Engineer: Which surface does this nanobody cover on the UPF0122 protein NZ47_11500 from Anaerovibrio?

The target sequence: MLEQRLYLAELFDIYGPLLTDKQQKCLSMHLFEDFSMSEIGEDLAVSRQAVYDILHRSEQTMAAYEEKLGLAQRLREQRHELTEIYDDISRLSSNKKIDEKEANHILMKLAPYTSKVQEELD

The starting nanobody: ELQLVESGGGLVQAGGSLTVSCAASGFEFSTIAMGWSRQAPGKERELVAYIKPDGSTMYEDTVKGRFTISRDNAKNTLYLQMNSLKPEDTAMYYCARLERGTNRPYYWGQGTQVTVSG

Computed backbone of the complex, before any changes:
């Protein structure tokens, strides 16, 4: 459950703009605001079942996009590699193998693309 | 070299409490989201809790209110306090390093066994 919700949030970060406004609103309330399907239905003036159907179709649509495009997988792999490079440069700097000021400059450029500094989406 | 070493597992009676810990090395612990996964016999490994660098936490529904995840960035140590333990909490507990942005686990330690009897 927790891990599945995290996966959906990852897909939504990438493919969310391709969904309808209603789909995006339902997913945002479900994934980031922890609203129940009943609460979402009240906000959108639709039934609880309609919310379930919207969430389910939205998940299927994003999963189909990922099956064809693999963007979430590629971004995850890239972020892992860049984080390893960040860690290697940081270790080399700590061991005095490279200039500290030049290392810090590179690390600042890498940080946004790694697991260390910037939130992608909550 | 990246290492996550869990400890503190053991046998405990139902209703009891146990704390497991994880010593982390080889990366900048204070900037990384961390979590605990568990794997019960015959089941898939599941994430039960995580904690972000800013201290915010999330829990699986089945452990919410009973488990508390915490971190000590000065000691590069992650903790899981488990209270009101049940036989269904019996599992190998793994320290996990999480991917930023998604908070999905992508690296695990070797695990520490927690067995809840009665």
């Amino acid at each position: 459950m927790l891990e599945q919700r995290l996966y959906l949030a990852e897909l939504f970060d990438i493919y969310g703009p391709l969904l309808t406004d209603k789909q995006q609103k339902c997913l945002s309330m479900h994934l980031f605001e922890d609203f129940s399907m009943s609460e979402i239905g009240e906000d959108l003036a639709v039934s609880r079942q309609a919310v379930y159907d919207i969430l389910h179709r939205s998940e299927q649509t994003m999963a189909a996009y990922e099956e064809k495009l693999g963007l979430a997988q590629r971004l995850r792999e890239q972020r892992h590699e860049l984080t390893e490079i960040y860690d290697d440069i940081s270790r080399l700097s700590s061991n005095k193998k490279i200039d500290e000021k030049e290392a810090n400059h590179i690390l600042m450029k890498l940080a946004p693309y790694t697991s260390k500094v910037q939130e992608e989406l909550d | 070299e990246l290492q996550l070493v869990e400890s503190g597992g053991g046998l405990v009676q139902a209703g009891g409490s146990l704390t497991v810990s994880c010593a982390a090395s080889g990366f900048e612990f204070s900037t990384i989201a961390m979590g605990w996964s568990r794997q019960a016999p015959g089941k898939e490994r599941e994430l039960v809790a995580y904690i972000k660098p800013d201290g915010s936490t999330m829990y699986e529904d089945t452990v919410k209110g009973r488990f508390t995840i915490s971190r000590d960035n000065a000691k590069n140590t992650l903790y899981l306090q488990m209270n009101s333990l049940k036989p269904e909490d019996t599992a190998m507990y793994y320290c996990a390093r999480l991917e930023r942005g998604t908070n999905r686990p992508y690296y695990w330690g070797q695990g520490t066994q927690v067995t809840v009897s009665g």

Analyst: It covers the target's N-terminal helix around L2, L6 and E10, a helical stretch carrying R76, R79, H80 and D87, and a loop from S115 to Q118. The binder's framework and CDR2 meet the N-terminal end, CDR1 lies against the loop, and CDR3 reaches all three regions. Numbering is sequential along each chain and follows no antibody scheme. All structures here are predicted, and every binding outcome is computed from them rather than measured.

Engineer: For the first round, assess whether the binder substitution E28M damages binding.

Analyst: It does; predicted binding suffers. E28 in CDR1 only grazes the target's Y86 and K116, yet methionine leaves the complex without a reliable model. Such light contacts don't explain the loss.

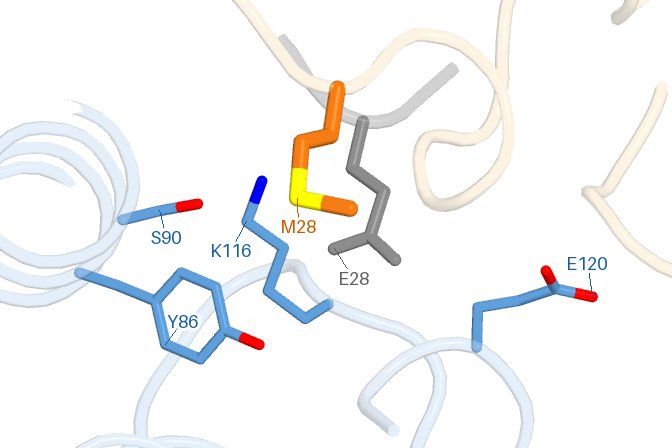
E28M beside target Y86, S90, K116 and E120, with the old side chain gray, the new one orange and target residues blue. Throughout, dashed lines are the polar contacts of just the one model drawn; the text counts only contacts that most of the models share.

Engineer: Assume Y106L were introduced. Is binding predicted to drop?

Analyst: Yes, it is predicted to drop. Y106 in CDR3 rests against the target's H80, and the leucine variant cannot be placed with confidence. Leucine is hydrophobic but lacks a flat ring, which may matter against a histidine.

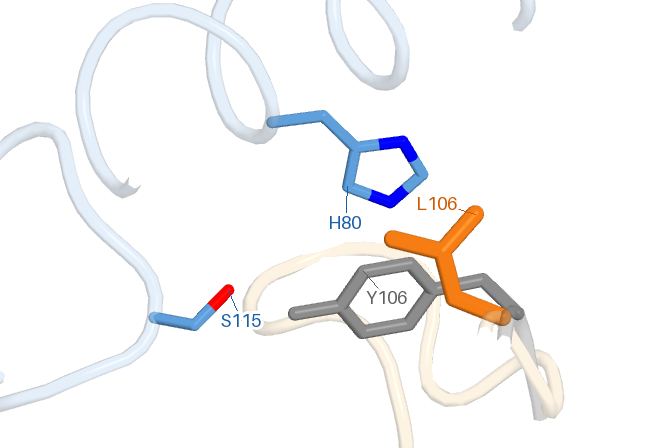
Y106L laid onto the starting pose, with target H80 and S115.

Engineer: What's the effect of Y106N?

Analyst: Negative, by prediction. Tyrosine's contact with target H80 gives way to an uncertain pose. Asparagine can form hydrogen bonds, but is probably too small to cover the same surface.

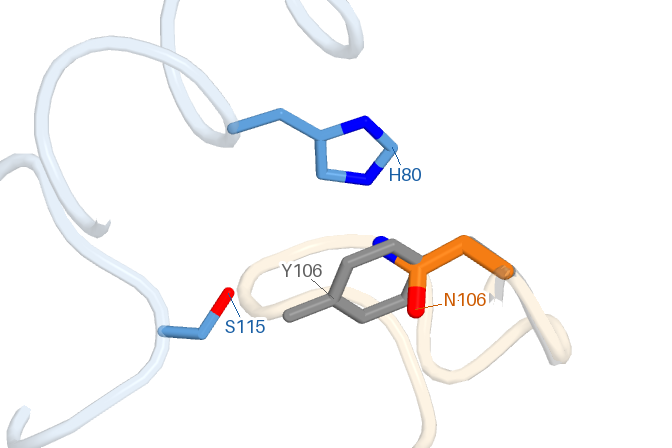
Y106N laid onto the starting pose, near target H80 and S115.

Engineer: Does E28Y damage binding?

Analyst: It does; modelled binding suffers, and no dependable pose emerges. Both uncharged replacements fare worse, so glutamate may offer a loose attraction to target K116, although its faint contact is thin evidence.

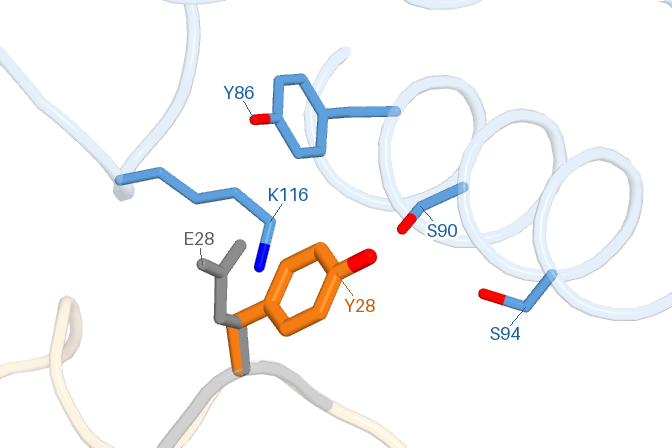
E28Y overlaid on the starting pose, with target Y86, S90, S94 and K116.

Engineer: Suppose M58D were introduced. Is binding expected to fall?

Analyst: No, it is predicted to stay about level. Aspartate at this CDR2 position keeps methionine's contact with target L2 and adds a salt bridge to target R5. Elsewhere, binder E60 gains packing against L2, while binder R100 loses its hydrogen bond to the target's V117 backbone. These changes may cancel. The starting design remains the template, the best so far, on which each round builds.

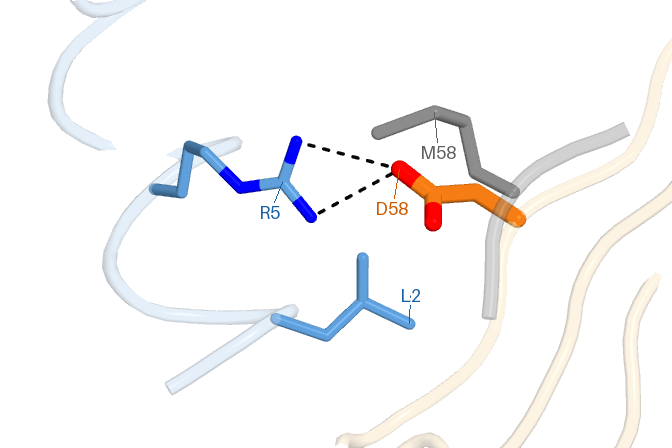
M58D with target L2 and R5.

Engineer: What does Y106S do to binding?

Analyst: Negative, as modelled. The variant has no convincing placement, and serine presumably leaves empty most of the space that the ring fills beside target H80.

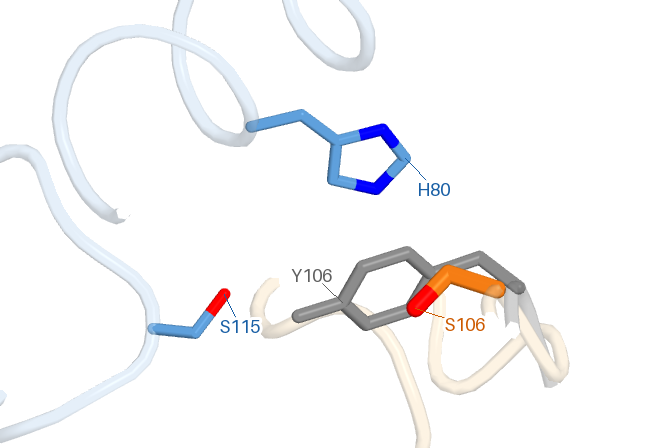
Y106S laid onto the starting pose, beside target H80 and S115.

Engineer: Assess whether Y106H harms binding.

Analyst: It does; predicted binding weakens, and the pose is unresolved. Histidine is aromatic too, so a ring alone seems insufficient. The site at target H80 may need tyrosine's greater size or its hydroxyl.

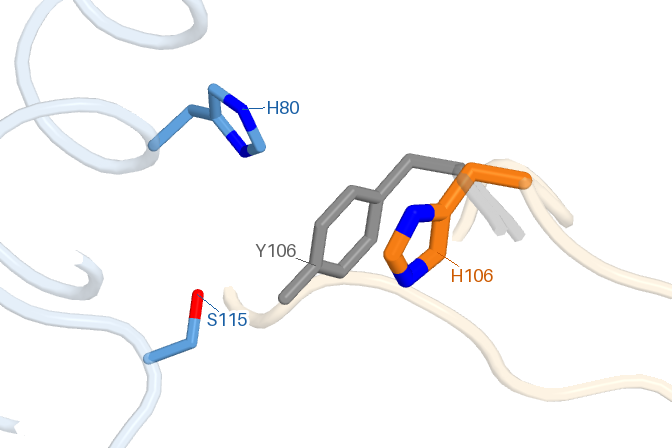
Y106H with target H80 and S115.

Engineer: Assume R100Q and G101R arrive together. Is binding predicted to drop?

Analyst: No, it's predicted to rise. In CDR3, R100 lies along target S115, V117 and Q118 and bonds to the V117 backbone. Q100 instead sits against S115, with a hydrogen bond between their backbones. G101 hardly reaches target L121, whereas R101 forms a salt bridge with target D13. Shifting the positive charge along by one position plausibly gives it an acidic partner, but neither substitution can be credited alone. Both enter the template.

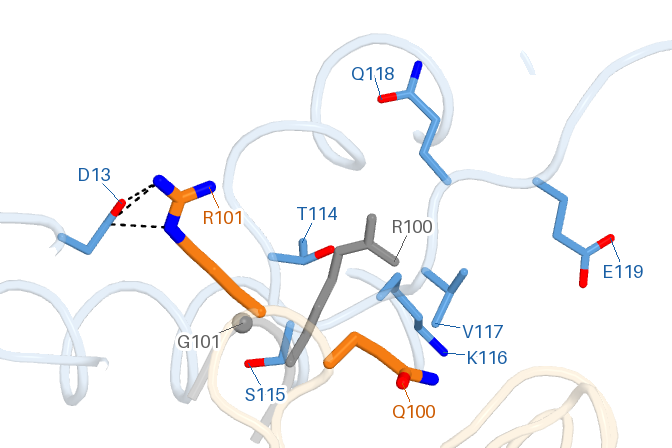
R100Q and G101R with target D13 and the stretch from T114 to E119.

Engineer: What's the effect of R97Y?

Analyst: Strongly negative, in the prediction. R97 in CDR3 forms a salt bridge with target D87, and the tyrosine variant has no trustworthy pose. That bridge apparently outweighs any repulsion between the arginine and nearby target K116.

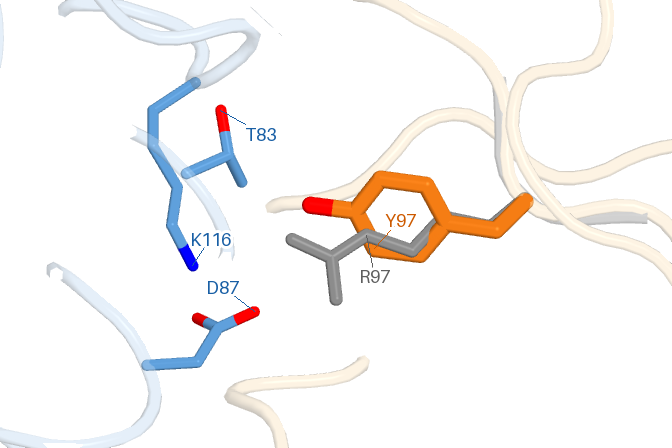
R97Y laid onto the template's pose, with target T83, D87 and K116.

Engineer: Does Y106L damage binding on this template?

Analyst: It does; predicted binding suffers badly. Y106 still leans on target H80, and leucine again leaves the placement uncertain. The changes at binder positions 100 and 101 don't appear to make the tyrosine dispensable.

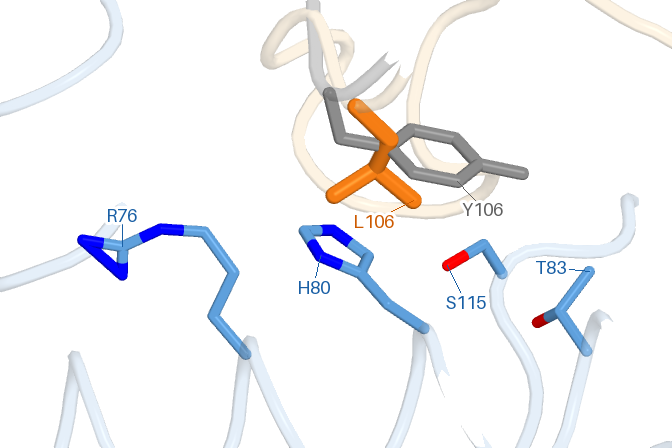
Y106L overlaid on the template's pose, with target R76, H80, T83 and S115.

Engineer: Assume R104G were introduced. Would binding be expected to drop?

Analyst: Yes, it is predicted to drop sharply. R104 in CDR3 lies against target L6 and Y7 and pairs with E10, despite the like charge of target R76 nearby. With glycine, no reliable complex emerges. Removing the side chain probably costs both packing and charge pairing, and may loosen the loop.

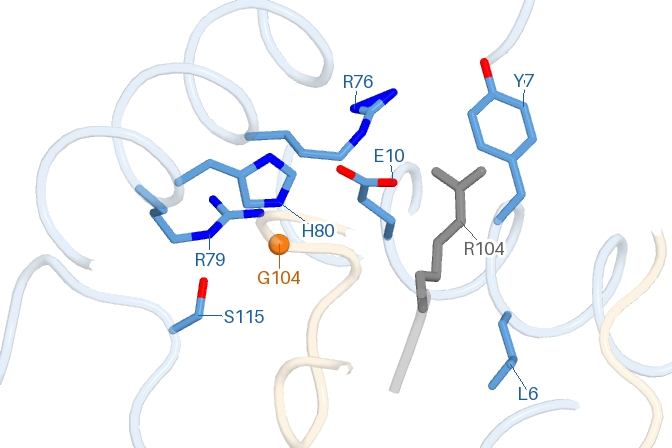
R104G laid onto the template's pose, with target residues including L6, Y7, E10 and R76.

Engineer: And the effect of T31A?

Analyst: Neutral, as computed. T31 in CDR1 touches target K116 in the starting design but has no consistent contact in this template, and neither does alanine. Binder L47 gains packing against target E3 without a clear benefit, so the template keeps threonine.

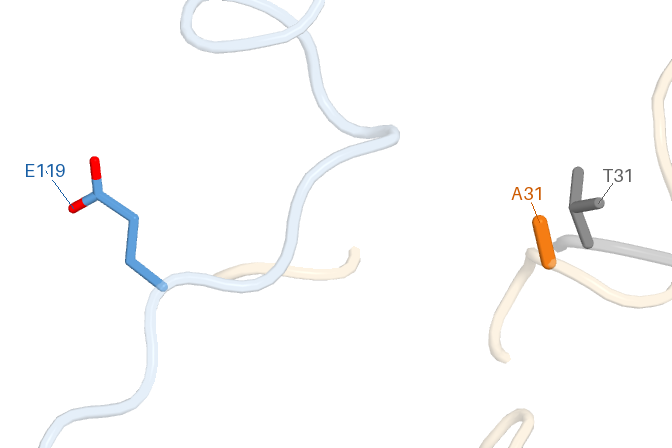
T31A with target E119.

Engineer: Assess whether G26E damages binding.

Analyst: It does; modelled binding suffers greatly. The backbone of G26 in CDR1 hydrogen-bonds to target R91, and the glutamate variant cannot be positioned reliably. An acid near arginine sounds attractive, but that bond may depend on a backbone shape or close approach that glycine allows.

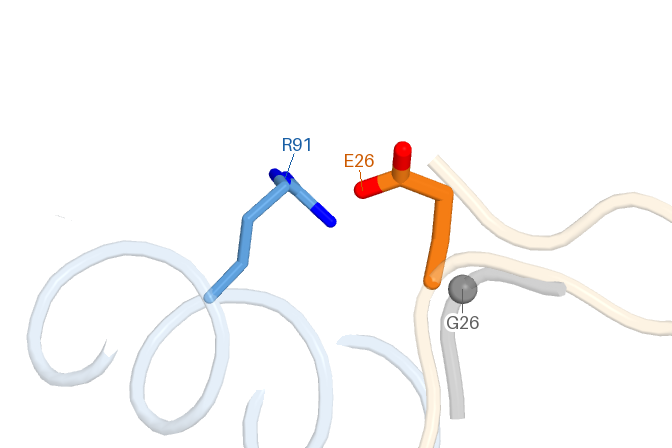
G26E with target R91.

Engineer: With E99L, is binding predicted to fall?

Analyst: Yes, it is predicted to fall steeply. E99 in CDR3 touches target R79 and S115, making a salt bridge to the first and a hydrogen bond to the second. Leucine's side chain can make neither, and the pose becomes doubtful. Those bonds seem worth more than relief from the like charge of target E10.

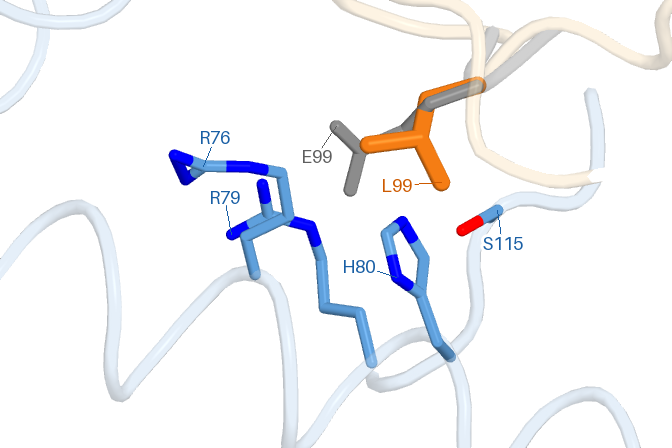
E99L laid onto the template's pose, with target R76, R79, H80 and S115.

Engineer: What's the effect of Y106S on this template?

Analyst: Very negative, by prediction, with no settled pose to replace the one holding tyrosine against target H80. Leucine, asparagine, histidine and serine all fall short, which suggests a need for a large aromatic side chain.

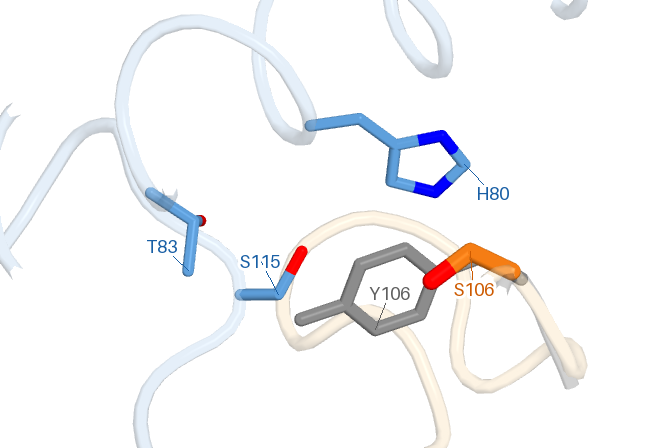
Y106S overlaid on the template's pose, with target H80, T83 and S115.

Engineer: Does N103L harm binding?

Analyst: It does; predicted binding is far weaker. N103 in CDR3 rests on target L6, which might seem a natural partner for leucine, yet the variant has no credible placement. The contacts don't explain this, though asparagine may help shape the loop.

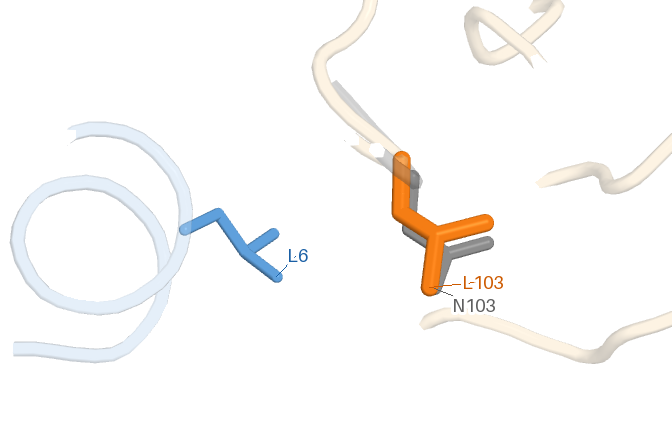
N103L with target L6.

Engineer: Assume T102Y were introduced. Is binding predicted to drop?

Analyst: No, it's predicted to rise. T102 in CDR3 touches only target E10. Tyrosine keeps that contact, extends to target D13 and R79, and hydrogen-bonds to D13. A broad ring with a polar tip likely suits this charged surface. Elsewhere, binder L47 gains packing on target E3 and the binder's P105 backbone bonds to target R76, while binder E99 loses its packing against R79. Y102 joins the template.

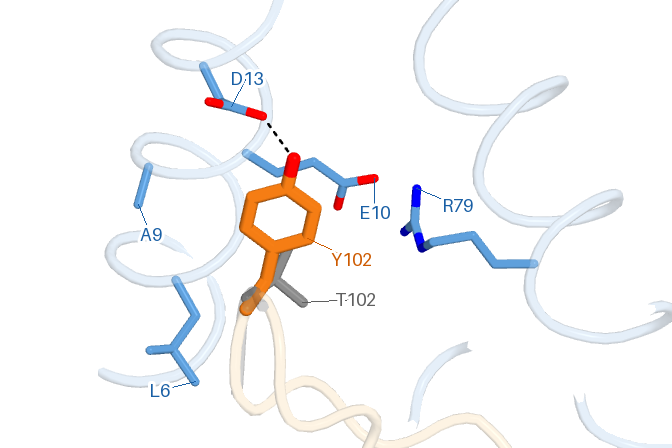
T102Y with target L6, A9, E10, D13 and R79.

Engineer: What's the effect of Q100K?

Analyst: Negative, as modelled. In this template, Q100 hydrogen-bonds to the backbones of target S115 and K116. Lysine lies against both and keeps the K116 bond, but the backbone pairing with S115 disappears, as does binder E99's packing there. The longer, charged side chain may disturb the fit between the two loops, so glutamine stays.

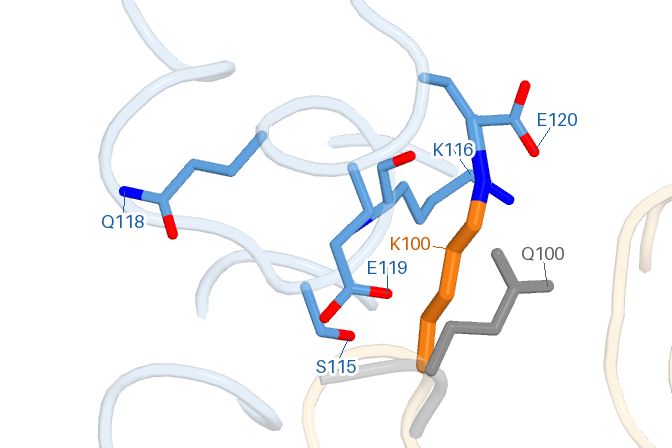
Q100K with target S115, K116, Q118, E119 and E120.

Engineer: Assess whether E99D damages binding.

Analyst: It doesn't; predicted binding improves greatly. In this template, E99 forms salt bridges with target R76 and R79 and touches S115, but sits near the negative charge of target E10. Aspartate gives up the R76 bridge and keeps the R79 bridge and S115 contact. It also packs against R79 and H80, hydrogen-bonds to H80, and no longer crowds E10. Being one carbon shorter, it probably places the same charge more comfortably.

Binder R101 gains contact with target E119 and R79, despite sharing the latter's charge, and binder P105 loses its bond to R76. D99 is carried forward.

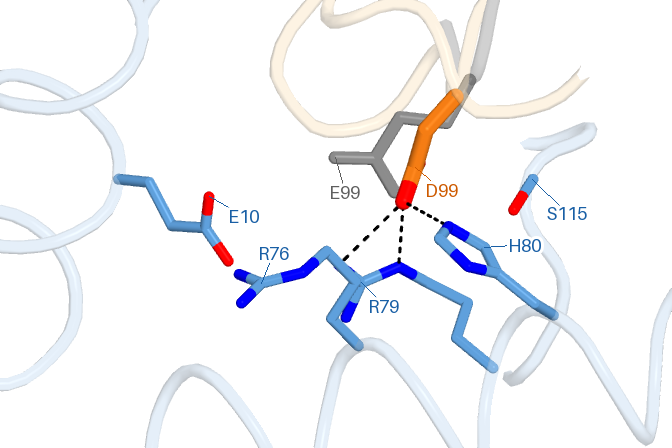
E99D with target E10, R76, R79, H80 and S115.

Engineer: Which design ranks highest overall?

Analyst: The one carrying E99D, R100Q, G101R and T102Y. It is predicted to bind far better than the start, and its interface is modelled with confidence.

Its sequence: ELQLVESGGGLVQAGGSLTVSCAASGFEFSTIAMGWSRQAPGKERELVAYIKPDGSTMYEDTVKGRFTISRDNAKNTLYLQMNSLKPEDTAMYYCARLDQRYNRPYYWGQGTQVTVSG

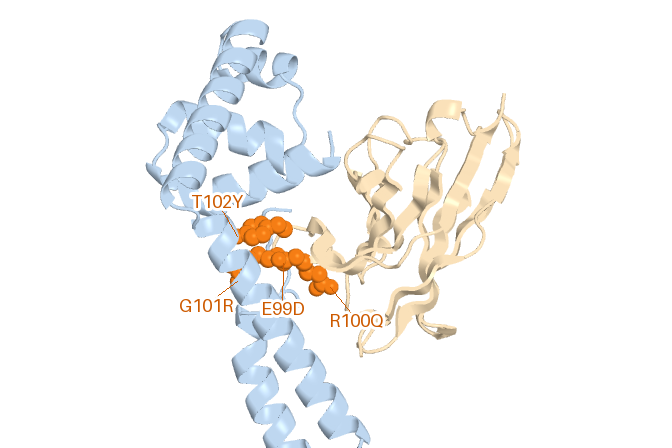
The whole final complex, with the target pale blue, the binder pale orange and the side chains that differ from the start as orange spheres.

Engineer: What does this target want from a binder?

Analyst: The predictions favor a CDR3 whose charges match the target's helices: arginine at binder position 97 for target D87, arginine at 104 for E10 and the L6 and Y7 surface, and an acid at 99, preferably aspartate, for R79 and H80. They favor tyrosine at 102, spanning target E10, D13 and R79, and at 106, against H80 and S115. Binder Q100 and R101 are favored as a pair, with glutamine following the target loop's backbone and arginine pairing with target E119 in the final model.

Outside CDR3, binder L47, Y50, M58 and E60 gather around target L2, binder I32 meets K116, and G26 offers its backbone to R91. Binder positions 31 and 58 tolerate alanine and aspartate respectively.

The predictions argue against removing the charges at binder positions 97, 99 and 104, shrinking Y106, or putting lysine at 100. They also favor keeping the binder's G26, E28 and N103, where modest contacts give little warning of what a substitution can cost.